# Side-chain substitutions in a minibinder against a Clostridium thioredoxin family protein

The starting design was an 87-residue minibinder modelled against a thioredoxin family protein from Clostridium.

Target sequence: MGIGSFYLARVHGNSKENNEIPTTSKVKILLDINKESLAEKIENKESFLVYIGRPSCPDCRKFTPKLEKKLTDTNKQILYYNTEVRASKKQEMRVYLNSLGIKSVPTIMVVSKGNVEKVYDCSVESQSEEIMNTLGGKIK

Starting binder sequence: QPLTYEQLFFLKAKAFILQMAAAGFDLDDPKQLFTPEIIEIMRQLIKEALAESPDANVYFFDDEPDEDPEEDVKEDLLTFIRKVRNQ

Structure prediction before any mutation:
């Protein structure tokens, strides 16, 4: 991927030109993370939020658009752990997620300095509302 | 040390792969490998490995279908064929 392709797209704007660099408006809201990277962030004592979900899960299909809208409206992003893995890897993944206190999807996990601070079951309306209010007000 | 689910699944799949090779299947031909019958056998091996594994009792709710997606089973079969060939 060359710098020239981004430059050419910008230069070819019309005479009214959207001179803002529009790549931020096209940035993915859900930032993919795998098991190895998640474990590394926790090991390195990082602080972050991660959404754990499965695209084909009915509750996730209801929740994900709400989450994406909230983050878009507040100009924010979240790490996204996709639980759709090949059959041979499912139990290892489930054991790992259970060790973090995660037993269902959709879930948002709050990590502070490598410690799991809170796990929100986003299929439960009151918990979904609580994390959505937090995302709107308290993201540092 | 008890075998994990993944280890049990591979051992069962290895036996099946060796039987396919002995029966003259071309293990490099996806049309011979990915028949509904072979996929169903792989699903049965998954069930057996889960029932025999120490991690069978881990609870996780994700509204997952009762059976793994066909593409995930196919990927495991290809991975296991490669592992068998490297032994």
């Amino acid at each position: 991927m060359g710098i020239g392709s981004f430059y050419l797209a910008r230069v070819h704007g019309n005479s009214k030109e959207n001179n803002e660099i529009p790549t931020t408006s096209k940035v993915k809201i859900l930032l993919d993370i795998n098991k190895e990277s998640l474990a590394e962030k926790i090991e390195n004592k990082e602080s972050f939020l991660v959404y754990i979900g499965r695209p084909s899960c009915p509750d996730c299909r209801k929740f994900t658009p709400k989450l994406e809208k909230k983050l878009t409206d507040t100009n924010k992003q979240i790490l996204y752990y996709n639980t759709e893995v090949r059959a041979s890897k499912k139990q290892e993944m489930r054991v790992y997620l259970n060790s973090l206190g995660i037993k269902s999807v959709p879930t948002i996990m709050v990590v502070s300095k490598g410690n799991v601070e809170k796990v929100y079951d986003c299929s439960v309306e009151s918990q979904s509302e609580e994390i959505m209010n937090t995302l709107g007000g308290k993201i540092k | 040390q008890p075998l994990t689910y993944e280890q049990l699944f591979f051992l069962k799949a290895k036996a099946f792969i060796l039987q396919m090779a002995a029966a003259g299947f071309d293990l490099d031909d996806p049309k011979q490998l990915f028949t509904p019958e072979i996929i169903e056998i792989m699903r049965q091996l998954i069930k057996e490995a889960l029932a025999e594994s120490p991690d069978a009792n881990v609870y996780f709710f994700d509204d997952e279908p009762d059976e793994d997606p066909e593409e995930d089973v196919k990927e495991d079969l290809l991975t296991f064929i490669r592992k068998v060939r490297n032994q």

All structures and outcomes described here were computed, not measured.

The binder's first and third helices met the target around Arg86, Ala87, Ser88 and Lys89, while its second helix reached target Gln91. A long binder loop, including Asp55 through Asp68, ran along the target helix bearing Lys90, Arg94 and Leu97. It also reached target loop residues Arg54 and Ile102 through Val105.

## p.Asp76Ser

Binder Asp76, in the third helix, formed a salt bridge with target Arg86 and hydrogen bonds with Ser88 and the backbone of Ala87 and Ser88. Relative to the starting design, p.Asp76Ser was predicted to bind far worse. No reliable pose emerged. Serine is shorter and neutral, so it probably could not sustain this polar network.

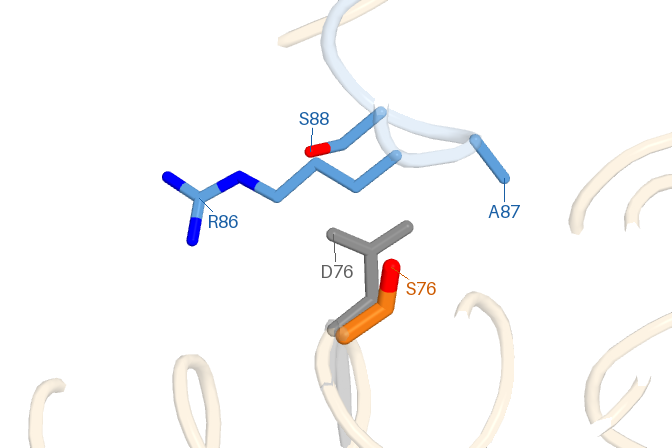
Binder p.Asp76Ser overlaid on the earlier pose, with the old side chain gray, the new one orange, and target Arg86, Ala87 and Ser88 blue. Here and below, any dashes link polar atoms that lie close in one sampled model; the text counts only contacts that most of the models share.

## p.Asp76Leu

The same aspartate, nestled against target Arg86 through Ser88, next became leucine. Under p.Asp76Leu, computed binding was far worse, and the binder could not be placed with confidence. Leucine resembles aspartate in shape but has no polar group. Taken with serine, it suggested that the site depended on the carboxylate.

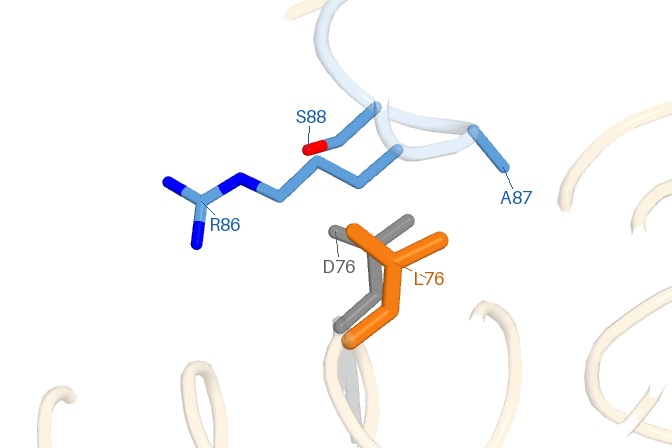
Binder p.Asp76Leu overlaid on the earlier pose, beside target Arg86, Ala87 and Ser88.

## p.Thr79Ala

Binder Thr79, a helical turn further on, only grazed target Arg86. After p.Thr79Ala, the binder showed a predicted loss in affinity relative to the starting design. Its placement became uncertain, which so faint an original contact did not explain.

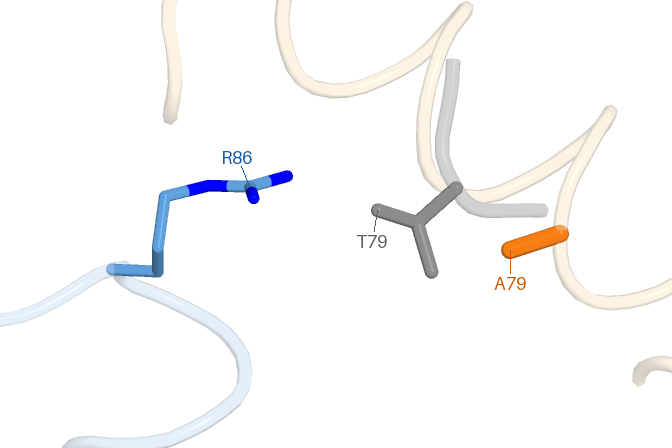
Binder p.Thr79Ala near target Arg86.

## p.Asp72Glu

Binder Asp72, also in the third helix, rested against target Arg86. With p.Asp72Glu in place, the starting design remained by far the better predicted binder. The candidate had no dependable pose. Because glutamate keeps the charge and adds a methylene group, side-chain length or geometry may have mattered here.

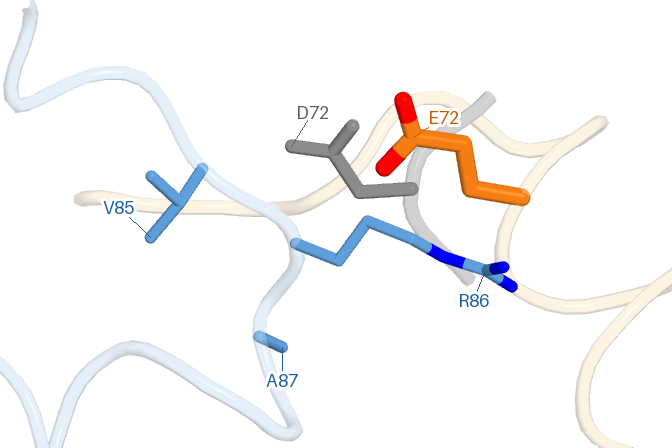
Binder p.Asp72Glu near target Val85, Arg86 and Ala87.

## p.Glu6Ala and p.Val58Gln

Binder Glu6, in the first helix, formed a salt bridge with target Lys89, and binder Val58, in the long loop, lay against target Arg94, Val95 and Asn98. The predicted consequence of p.Glu6Ala with p.Val58Gln was greatly weakened binding. The complex was too uncertain to interpret. Losing a charge pair or making a hydrophobic contact polar could each have contributed.

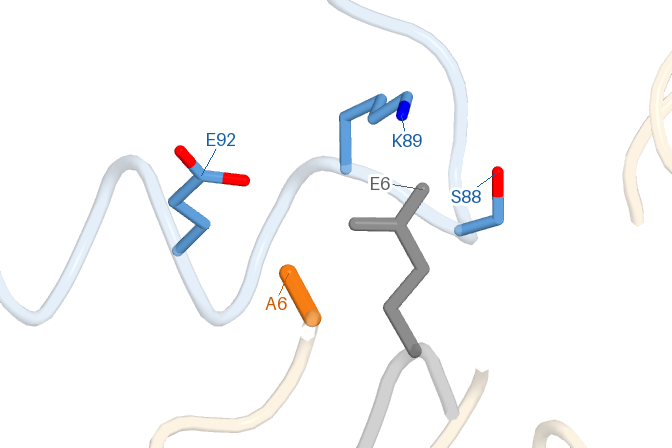
Binder p.Glu6Ala near target Ser88, Lys89 and Glu92.

## p.Asp72Thr and p.Glu75Arg

Asp72 and Glu75 of the binder's third helix both touched target Arg86. Compared with the starting design, the candidate carrying p.Asp72Thr and p.Glu75Arg was expected to bind far worse. It lacked a credible pose. Removing acids and adding a positive charge beside an arginine plausibly caused repulsion, though neither substitution was tested alone.

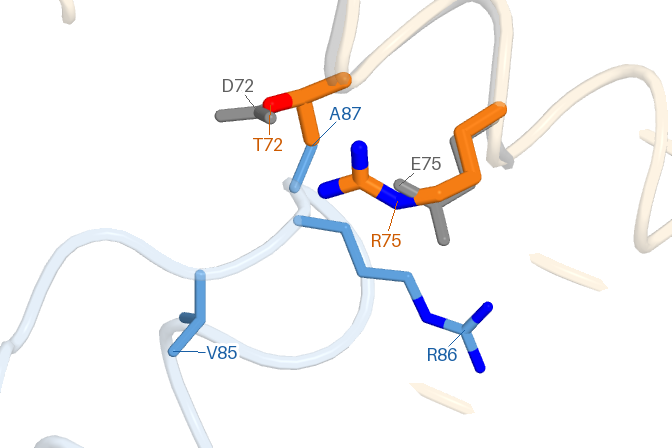
Binder p.Asp72Thr and p.Glu75Arg overlaid on the earlier pose, beside target Val85, Arg86 and Ala87.

## p.Tyr5Lys and p.Asp62Leu

Binder Tyr5, in the first helix, hydrogen-bonded to the backbone of target Ala87 and leaned on Ser88 and Gln91. In the binder loop, Asp62 paired with target Arg54. Under p.Tyr5Lys and p.Asp62Leu, modelled binding was much worse, with no trustworthy placement. Together they removed an aromatic ring and made the binder more positive, probably a poor match for this basic surface.

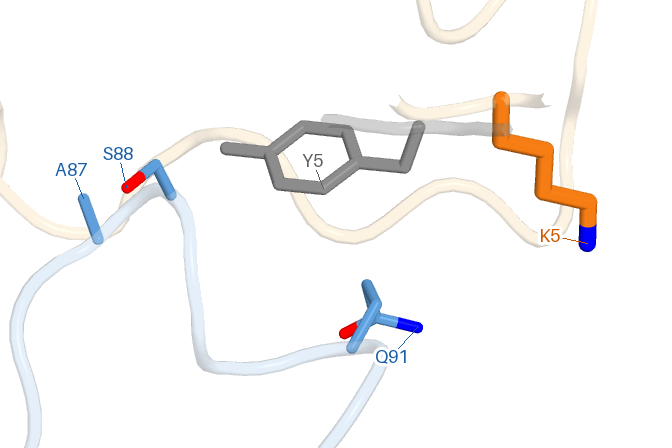
Binder p.Tyr5Lys overlaid on the earlier pose, beside target Ala87, Ser88 and Gln91.

## p.Asp62Asn and p.Thr79Asp

Binder Asp62 held target Arg54 through a salt bridge and a backbone hydrogen bond, while binder Thr79 hardly reached target Arg86. After p.Asp62Asn and p.Thr79Asp, the binder showed a predicted gain in affinity over the starting design, and both were carried forward.

Binder Asn62 gave up the salt bridge but touched target Ser104 and hydrogen-bonded to the backbone of Val105. Binder Asp79 formed a salt bridge with target Arg86, and the backbone of binder Val58 gained a hydrogen bond to target Gln91. The new amide interaction, the added acid beside the arginine, or both could have helped.

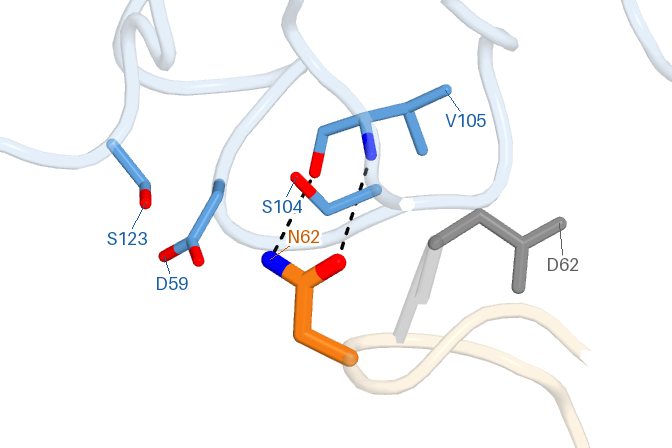
Binder p.Asp62Asn near target Asp59, Ser104, Val105 and Ser123, with the old binder overlaid on the new pose.

## p.Asp55Glu and p.Phe60Pro

In the binder loop, Asp55 touched target Val95 and made a backbone hydrogen bond to Gln91, while binder Phe60 lay against target Arg94, Leu97 and Lys103. With p.Asp55Glu and p.Phe60Pro applied, the best design so far was outperformed in predicted binding, and both were kept.

Binder Glu55 retained the hydrogen bond and now rested on target Gln91. Binder Pro60 touched only target Arg94, while neighbouring binder Phe61 gained contact with target Leu97 and lost its backbone hydrogen bond with Lys103. Proline restricts the backbone and may have favored this rearrangement, but its contribution was not isolated.

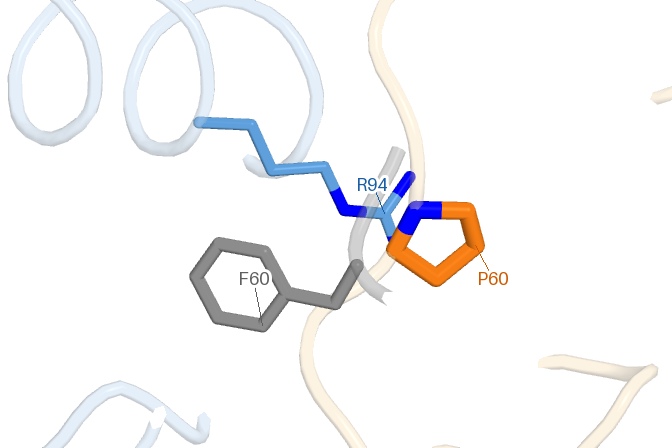
Binder p.Phe60Pro near target Arg94, with the old binder overlaid on the new pose.

## p.Phe9Leu and p.Leu50Ala

Binder Phe9, in the first helix, contacted target Ser88, and binder Leu50, in the second, contacted target Gln91. The computed consequence of p.Phe9Leu with p.Leu50Ala was roughly preserved binding, and neither was adopted. Both smaller residues kept their partners. Among other shifts, binder Ile46 came against target Ala87 and Ser88, perhaps compensating for the lost bulk.

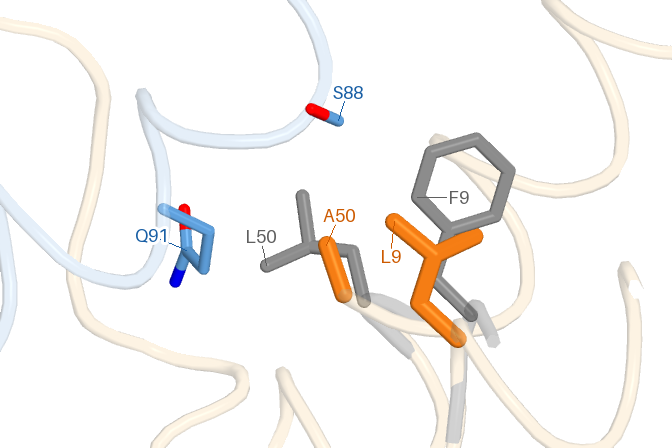
Binder p.Phe9Leu and p.Leu50Ala near target Ser88 and Gln91, with the old binder overlaid on the new pose.

## p.Lys31Asn and p.Phe61Trp

Binder Lys31, in another loop, had no lasting target contact, whereas binder Phe61 sat against target Thr83, Leu97 and Lys103. Relative to the best design so far, p.Lys31Asn with p.Phe61Trp was predicted to bind worse. Binder Asn31 likewise had no steady partner, while Trp61 kept the old contacts and added target Val105 and a hydrogen bond to target Asn98. The contacts did not explain the loss, although the larger ring may have strained the loop.

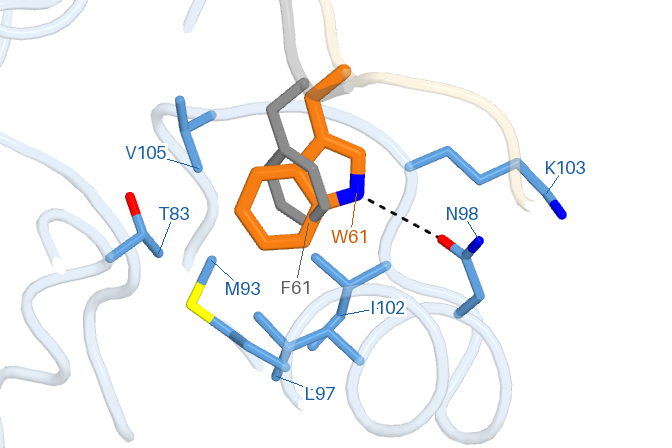
Binder p.Phe61Trp among target Thr83, Leu97, Asn98, Lys103 and Val105.

## p.Glu6Asn

Binder Glu6 paired with target Lys89 but also lay near the like-charged target Glu92. Under p.Glu6Asn, predicted binding was far worse, and no convincing pose was found. As with the earlier alanine, a shorter neutral side chain could not form the salt bridge, which probably mattered more than any relief from repulsion.

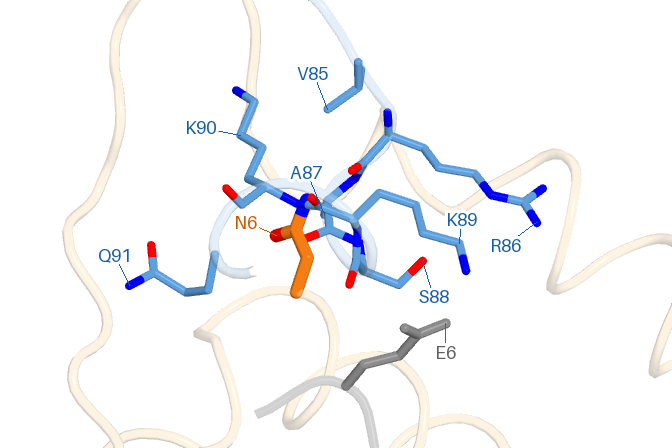
Binder p.Glu6Asn overlaid on the earlier pose, beside target Val85 through Gln91.

## p.Tyr5Phe and p.Pro60Glu

Binder Tyr5 hydrogen-bonded to the backbone of target Ala87, and binder Pro60 rested on target Arg94. After p.Tyr5Phe and p.Pro60Glu, modelled affinity fell below that of the best design so far. Binder Phe5 still touched target Ser88 and Gln91 but lost the hydrogen bond, and binder Glu60 merely brushed target Arg94 and Lys103. The missing hydroxyl or a looser loop may have outweighed gains elsewhere, including a salt bridge from binder Asp72 to target Lys90.

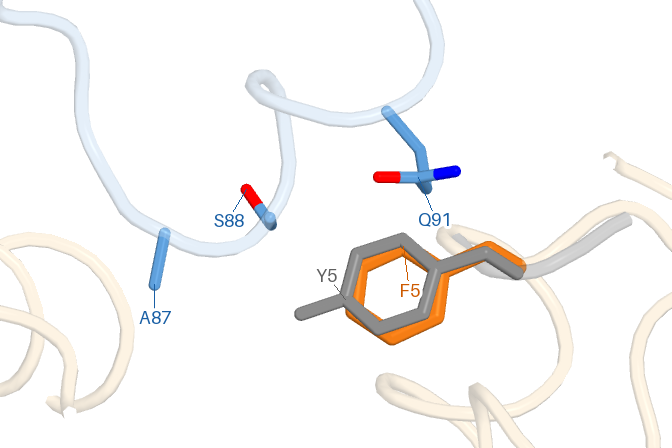
Binder p.Tyr5Phe near target Ala87, Ser88 and Gln91.

## p.Glu55Trp

Binder Glu55 lay against target Gln91 and hydrogen-bonded to it through the backbone. With p.Glu55Trp in place, the best design so far remained the better predicted binder. Tryptophan kept the hydrogen bond but shifted its packing to target Glu92 and Val95. A bulky ring may have suited this partly polar surface less well than a flexible acid.

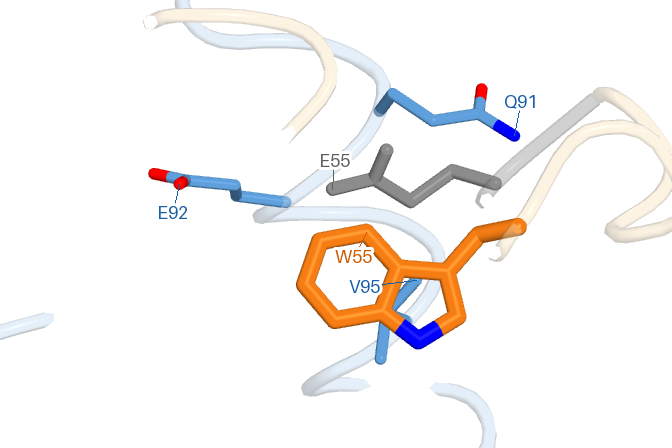
Binder p.Glu55Trp near target Gln91, Glu92 and Val95.

## p.Leu50Thr and p.Asn62Leu

Binder Leu50 touched target Gln91, while binder Asn62 engaged target Arg54, Ser104 and the backbone of Val105. The expected consequence of p.Leu50Thr with p.Asn62Leu was sharply weakened binding. The new residues only skimmed target Gln91 and Lys103, respectively, although binder Asp63 gained a salt bridge with target Arg54. Since position 50 had tolerated alanine in another pairing, the lost hydrogen bonding at 62 was the likelier, but unproven, cause.

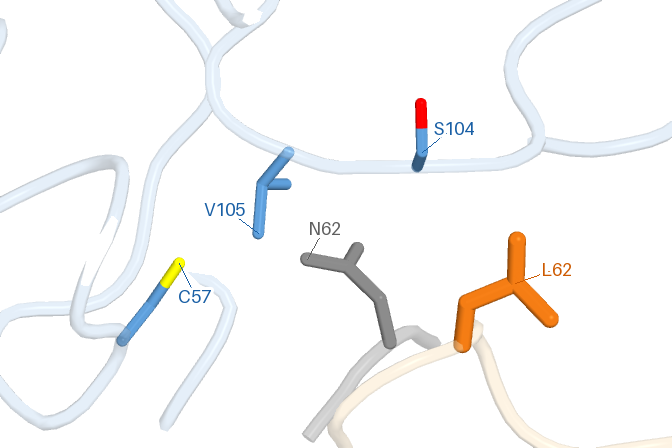
Binder p.Asn62Leu near target Cys57, Ser104 and Val105.

## p.Phe61Tyr

Binder Phe61, lodged against target Thr83, Leu97 and Lys103, received a hydroxyl group. Compared with the best design so far, p.Phe61Tyr was computed to bind worse. The tyrosine touched target Arg94, Leu97, Lys103 and Ser104, while binder Asn62 lost its packing against that serine. As with tryptophan, a larger and more polar ring may have disturbed the loop's fit.

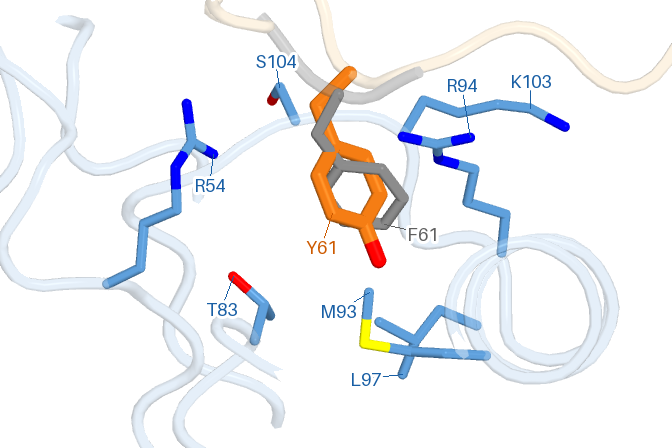
Binder p.Phe61Tyr among target Thr83, Arg94, Leu97, Lys103 and Ser104.

## p.Glu55Leu and p.Pro60Ala

Binder Glu55 and Pro60 rested on target Gln91 and Arg94, respectively. Under p.Glu55Leu and p.Pro60Ala, modelled binding was far worse. Binder Leu55 still touched target Gln91 but lost the backbone hydrogen bond, and binder Ala60 scarcely reached target Arg94. The pair may have cost the loop both anchoring and stiffness.

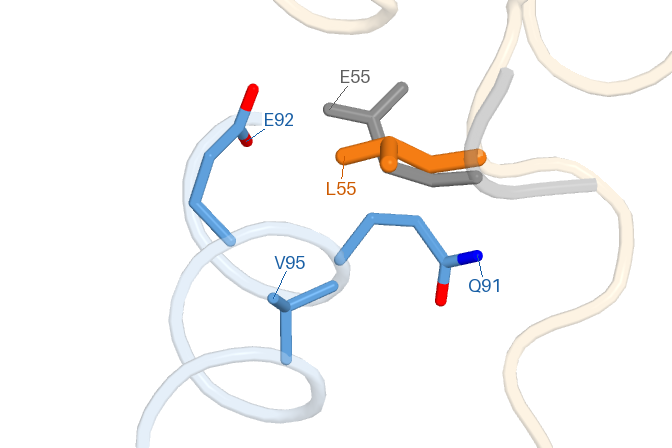
Binder p.Glu55Leu near target Gln91, Glu92 and Val95.

## p.Phe61Glu and p.Glu64Asp

Binder Phe61 contacted target Thr83, Leu97 and Lys103, and Glu64 in the same binder loop formed salt bridges with target Lys90 and Arg94. After p.Phe61Glu and p.Glu64Asp, the binder showed a large loss in predicted affinity, and its pose was unresolved. A charge in a largely hydrophobic site, a shorter reach to the basic residues, or both could have been responsible.

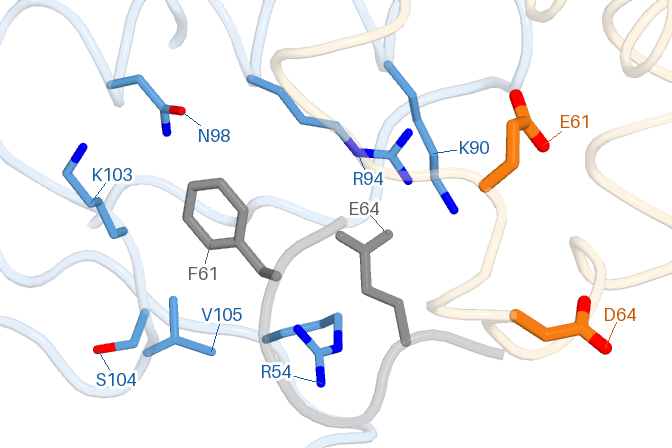
Binder p.Phe61Glu and p.Glu64Asp overlaid on the earlier pose, with target residues including Lys90, Arg94 and Lys103.

## p.Tyr59Gln

Binder Tyr59, in the long loop, made only glancing contact with target Arg94. With p.Tyr59Gln applied, the best design so far was surpassed in predicted binding, and the substitution was kept. Glutamine touched the arginine just as lightly, so its contacts did not account for the gain.

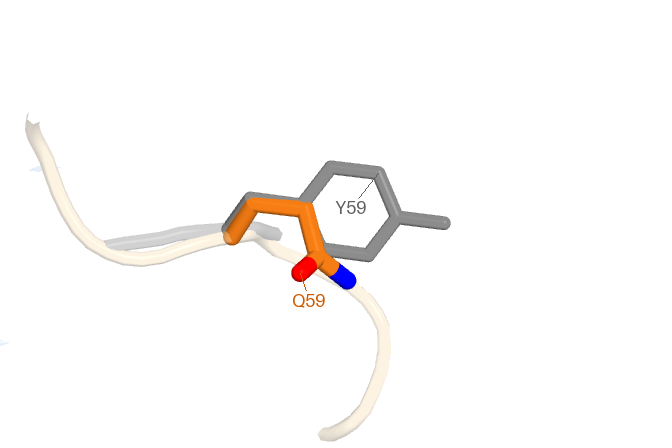
Binder p.Tyr59Gln, with no target residue near enough to be drawn.

## The highest-ranked design

The best design overall carried p.Asp55Glu, p.Tyr59Gln, p.Phe60Pro, p.Asp62Asn and p.Thr79Asp. It was predicted to bind far better than the starting design, with a confidently modelled interface.

Final binder sequence: QPLTYEQLFFLKAKAFILQMAAAGFDLDDPKQLFTPEIIEIMRQLIKEALAESPEANVQPFNDEPDEDPEEDVKEDLLDFIRKVRNQ

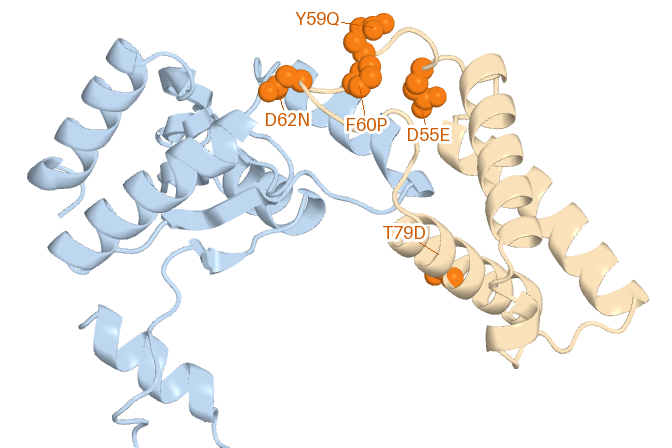
The whole final complex, with the target pale blue, the binder pale orange, and side chains that differ from the start as orange spheres.

## What this target wants from a binder

The predictions favored well-placed acids facing the target's basic residues. Binder Asp76 anchored target Arg86 through Ser88, flanked by binder Asp72 and Asp79. Binder Glu6 paired with target Lys89, and binder Glu64 and Asp68 with target Arg94 and Lys90, although these last acids were not tested individually. The preferred designs also kept binder Tyr5, whose hydroxyl could reach the backbone of target Ala87.

In the binder loop, the predictions favored phenylalanine at 61, which in the final design sat among target Met93, Leu97, Ile102 and Val105. Around it, they favored glutamate at 55, glutamine at 59, a rigid proline at 60 and a hydrogen-bonding asparagine at 62. Of these four, only glutamine's benefit was isolated. Binder positions 9 and 50 together tolerated smaller hydrophobic side chains.

On the binder, the predictions argued against neutral replacements at 6 or 76, a longer acid at 72, alanine at 79, tryptophan at 55, and larger or more polar side chains at 61. Additional contacts or a conserved charge did not by themselves secure better predicted binding, so length and shape appeared to matter alongside chemistry.